User: What surface does this nanobody cover on its target, a bacterial IS116/IS110/IS902-family transposase C-terminal domain-containing protein?
Target: MKLLKSEDLTPIYVPEPEDEAVRDLSRAREAAMKDLKEAKYQLKALLLRNNIRYEGTANWSKKHLRWLTELILPYPAQQIVLQEQLQTIEERIRRLERLDNELTHHVHQWRYYPVVKAVQAMRGVRLLVAVGVVAELGDLHRFDHPSKLMAYLGLVPSEHSSGGKRHLGAITKCGNGRARRLLIEGAHSYRYRANISTDIQLRQEGLPKDIVDIAWKAQLRLCKRYQRMNKQGKHYNLIITAIAREMAAYIWAIA
Starting binder: QVQLVESGGGLVQAGGSLRLSCAASRRRLLLWVIAWFRQAPGKEREFVAKINNYDGSTTYGDSVKGRFTISRDKGKNTVYLQMDSLKPEDTAVYYCAAGYGSYNSQKESKYNYWGQGTQVTVSS

Advisor: It covers helices and loops around target residues Y112 to A118, D139 to H141, P208 to I211 and the C-terminus, plus E18. Numbering is sequential along each chain, with no antibody scheme. All structures and outcomes here are computed predictions, not assay measurements.

User: Mutations are in the binder, each made on the parent, the best design so far. CDR3's Y100 lies against target Y112 and V115 and hydrogen-bonds to H141. Is Y100V a poorer binder?

Advisor: No, it is predicted to be equivalent. Valine keeps only the Y112 contact, while binder K110 gains a salt bridge to target E16. The tyrosine's hydrogen bond appears dispensable.

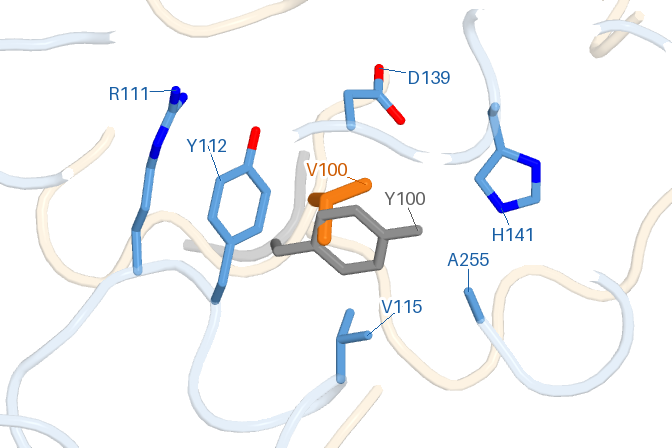
Y100V near target Y112, V115 and H141, with the old side chain gray, the new orange and target residues blue. Here and below, any dashes link polar atoms that lie close in one sampled model; the text follows the consensus of the predictions, so the two can differ.

User: In CDR1, R28 grazes target D210 and I214; CDR2's Y54 rests on P208; CDR3's S109 brushes E16. Does R28I+Y54F+S109I strengthen, weaken or preserve binding?

Advisor: Preserves it, by this estimate. Neither isoleucine makes steady contact, and phenylalanine still meets P208. Other contacts come and go, perhaps balancing out.

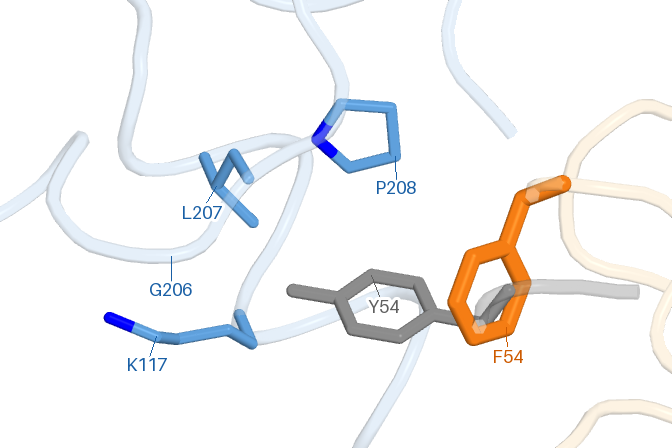
Y54F beside target P208.

User: Q106 in CDR3 has no lasting target contact. True or false: Q106G would cost some binding.

Advisor: False; predicted binding is retained. Glycine makes no steady contact either, so this side chain probably contributes little.

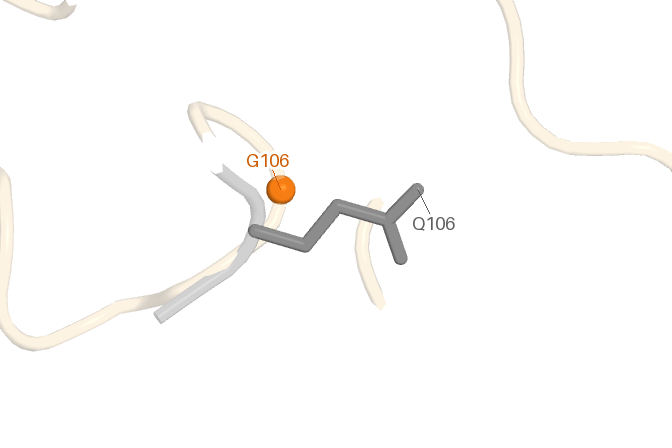
Q106G, with no target residue close enough to draw.

User: CDR3's Y113 hydrogen-bonds to target D139. Sort Y113E: stronger binder, weaker binder or no change.

Advisor: Weaker, as predicted, with no reliable placement on the target. Glutamate likely brings negative charge near an aspartate while removing a hydrogen-bond donor.

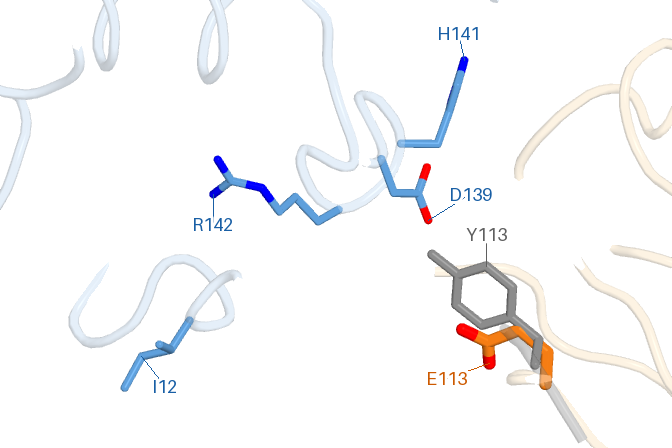
Y113E near target D139, H141 and R142.

User: Is Y113S, replacing that same partner of D139, a poorer binder than the parent?

Advisor: Yes, predicted to be poorer, and again its position is uncertain. Serine is uncharged, so repulsion cannot explain both results; tyrosine's reach or ring probably matters.

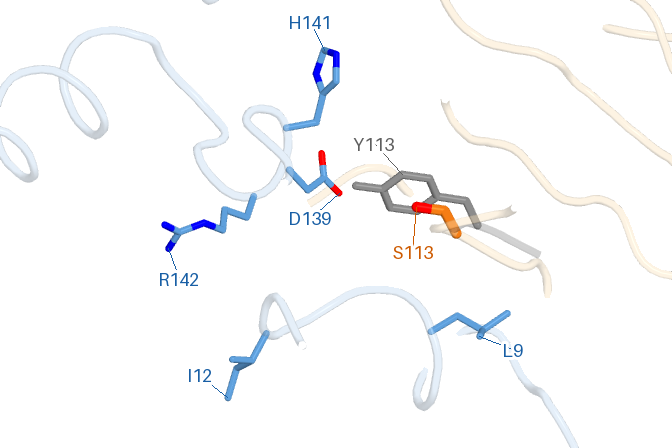
Y113S near target I12, D139 and R142.

User: CDR3's G101 just grazes target R111. What is your estimate for G101I?

Advisor: It weakens binding greatly, by this estimate, leaving no trustworthy bound arrangement. A bulky, beta-branched side chain may crowd the site or strain the loop.

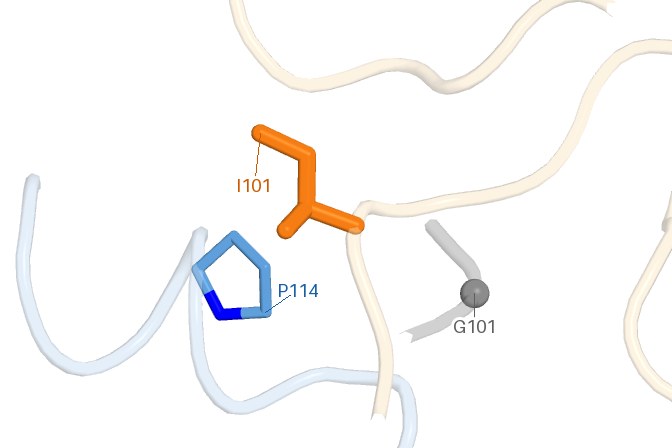
G101I laid onto the parent's pose, near target P114.

User: True or false: Y100H, replacing the ring against target Y112, V115 and H141, would cost binding.

Advisor: False; modelled binding holds. Histidine touches the same residues without the hydrogen bond, and binder K110 again pairs with target E16. A smaller ring apparently suffices.

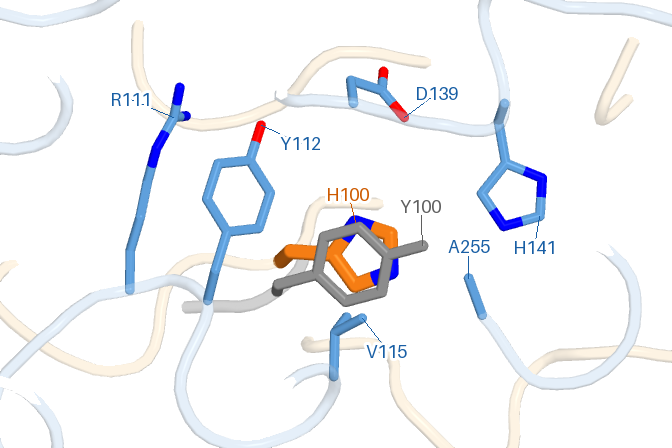
Y100H among target Y112, V115 and H141.

User: Back to the glycine skimming target R111: is G101P stronger, weaker or unchanged?

Advisor: No predicted change. Proline settles against target P114. Glycine's flexibility therefore seems unnecessary, and isoleucine's shape is the likelier problem.

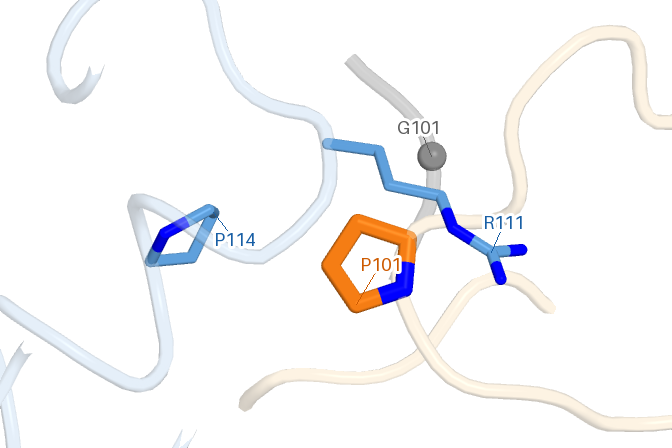
G101P near target R111 and P114.

User: CDR1's L31 nestles among target V115, A118, I211, I254 and A255; Y100 meets Y112, V115 and H141; S109 brushes E16. Is L31P+Y100K+S109A a poorer binder?

Advisor: Yes, far poorer in the prediction, with no dependable pose. Proline could disrupt the hydrophobic contact, and lysine brings charge to a partly nonpolar site, but their effects cannot be separated.

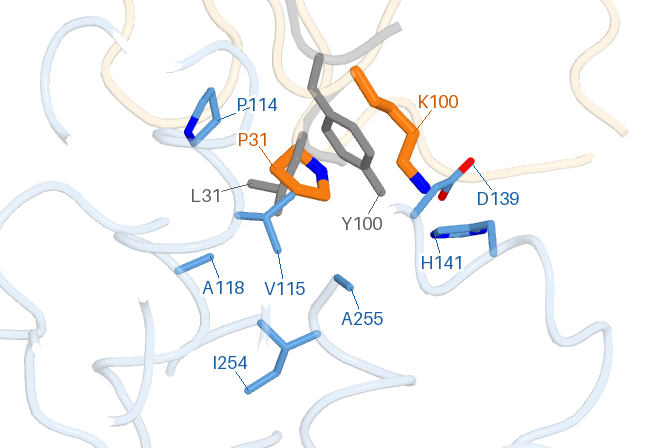
L31P and Y100K near target V115, A118, H141 and I254.

User: What about Y100D alone, at that site by target Y112, V115 and H141?

Advisor: It weakens binding sharply, by this estimate, and the complex becomes uncertain. Since valine and histidine are tolerated, the likely cost is burying a negative charge near target D139.

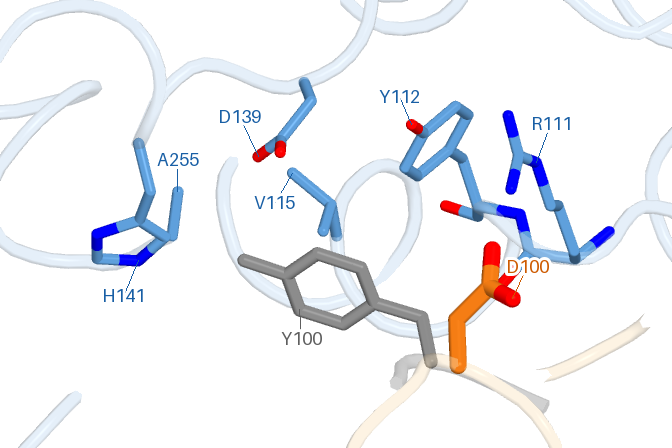
Y100D laid onto the parent's pose, near target Y112, V115 and D139.

User: Y54 rests on target P208. True or false: Y54T would cost binding.

Advisor: False; it gains predicted binding and becomes the parent. Threonine still touches P208, so no ring is needed there, and binder Q1 now meets target T10. The contacts do not clearly explain the gain.

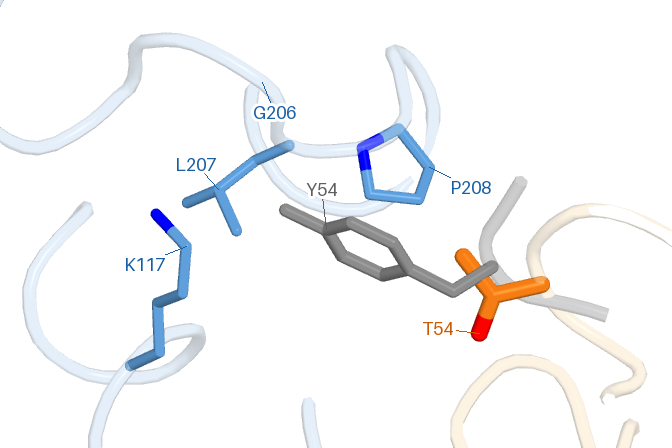
Y54T beside target P208 and L207.

User: In this parent, CDR1's L30 touches target D210 and I211, G101 grazes P114, and CDR3's N112 hydrogen-bonds to target Y112. Which bin for L30V+G101N+N112V?

Advisor: A much stronger predicted binder, and the new parent. V30 contacts P208 and I211, N101 only skims P114, and V112 lies against target Y112 and D139. Binder S102 and K110 gain contacts with R111, and K110 bonds to Q109's backbone, though L31 loses V115. CDR3 may sit more snugly, but no single mutation can be credited.

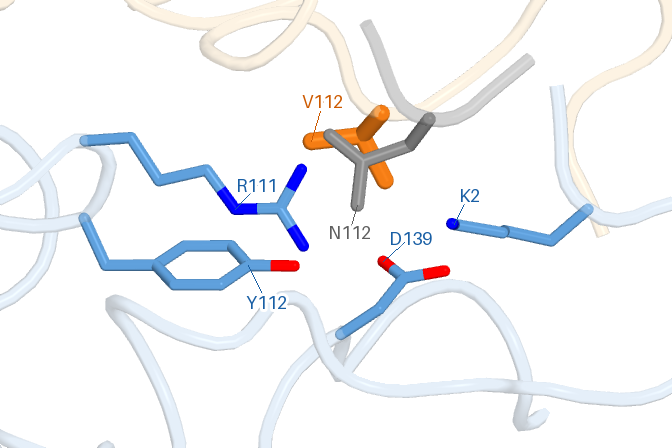
N112V near target R111, Y112 and D139.

User: CDR1's W32 leans on target H141. Is W32Q a poorer binder?

Advisor: No, it is predicted to be better and is carried forward. The pose shifts: Q32 meets target P114, binder R28 contacts H141 and bonds to A255's backbone, and L29 reaches P208, which V30 leaves. Removing the large ring plausibly lets CDR1 reseat.

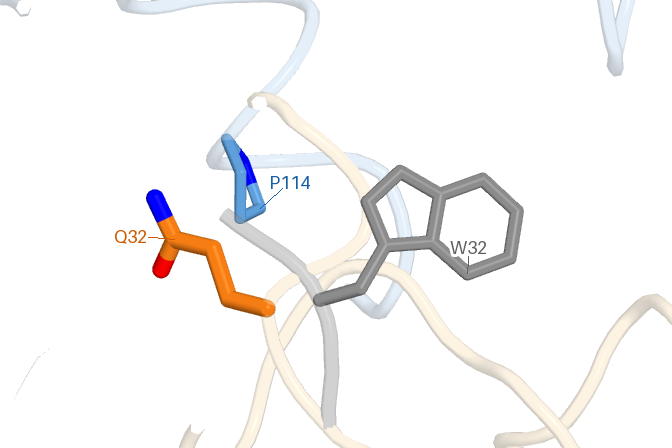
W32Q near target P114, with the old binder laid onto the new pose.

User: CDR3's Y103 touches target Q109; K110 pairs with E18 and bonds to Q109's backbone; V112 lies against Y112 and D139. What is your estimate for Y103T+K110R+V112Q?

Advisor: Weakens binding, by this estimate, so the parent stays. T103 has no steady contact, R110 keeps lysine's interactions and adds R111, and Q112 hydrogen-bonds to R111 and D139. Those bonds may not repay the lost nonpolar contact, though the cause is not isolated.

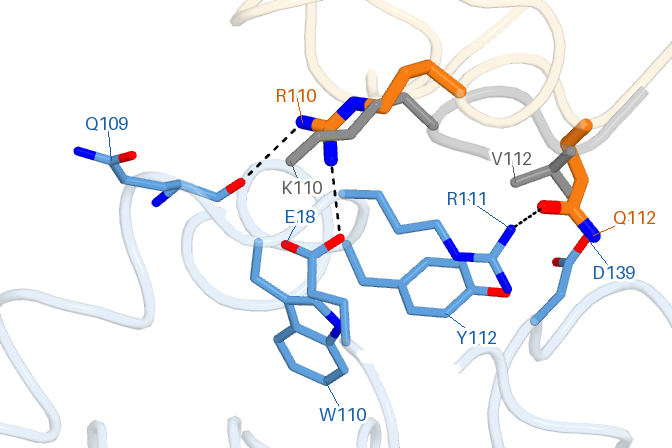
K110R and V112Q near target E18, R111, Y112 and D139.

User: True or false: Y103H, replacing the ring on target Q109, would cost binding.

Advisor: False; computed binding is retained. Histidine also rests on Q109, apparently serving as well as tyrosine.

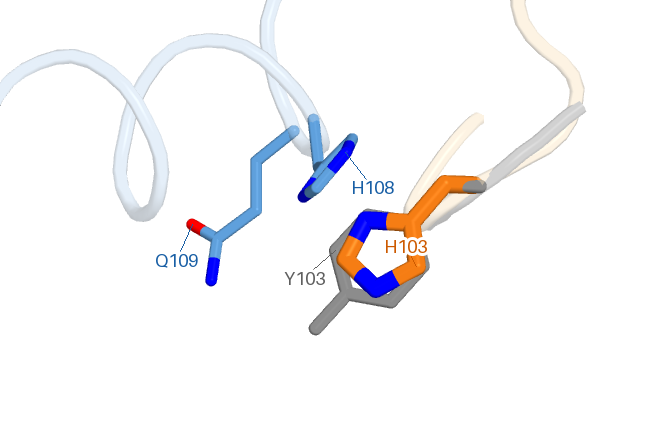
Y103H beside target H108 and Q109.

User: CDR1's R26 hydrogen-bonds to target H141; Y100 now touches Y112, P114, V115 and D139, bonding to the last; Y103 meets Q109. Which bin for R26H+Y100F+Y103T?

Advisor: No predicted change. H26 loses steady contact, F100 keeps Y112, P114 and V115, and T103 only brushes H108 and Q109. A new salt bridge from binder R28 to D139 and a bond from N104 to Q109 may compensate. Y103T's tolerance here hints that K110R or V112Q caused the earlier decline.

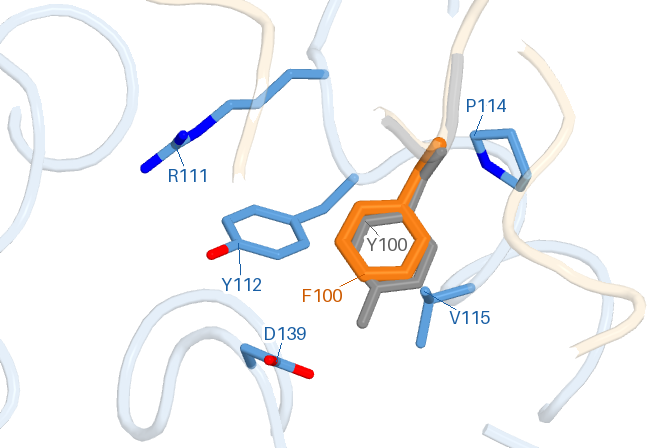
Y100F among target Y112, P114, V115 and D139.

User: Which design comes out best, and what does this target want?

Advisor: The best carries L30V+W32Q+Y54T+G101N+N112V, with a confidently modelled interface and far better predicted binding than the start.
Final binder: QVQLVESGGGLVQAGGSLRLSCAASRRRLVLQVIAWFRQAPGKEREFVAKINNTDGSTTYGDSVKGRFTISRDKGKNTVYLQMDSLKPEDTAVYYCAAGYNSYNSQKESKYVYWGQGTQVTVSS

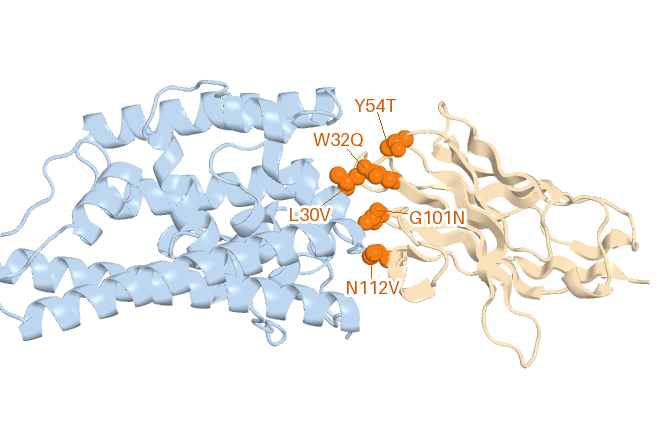
The final complex, with the target pale blue, the binder pale orange and mutated side chains as orange spheres.

The predictions favor nonpolar CDR1 contacts: binder L29 against target P208 and I211, and V30 against P114, V115 and A255. They prefer glutamine to tryptophan at binder position 32, and threonine to tyrosine at 54.

In CDR3, they favor an uncharged residue at 100 against target Y112, and tyrosine at 113 to reach D139. In the final model, binder N101 hydrogen-bonds to the target backbone at H108, W110 and R111, K110 pairs with E18, and V112 lies against Y112, although none of these choices is tested alone. Positions 103 and 106 appear forgiving.

The predictions disfavor aspartate at 100, isoleucine at 101, and glutamate or serine at 113. L31P+Y100K and K110R+V112Q are also suspect, though each appears only within a larger set of mutations.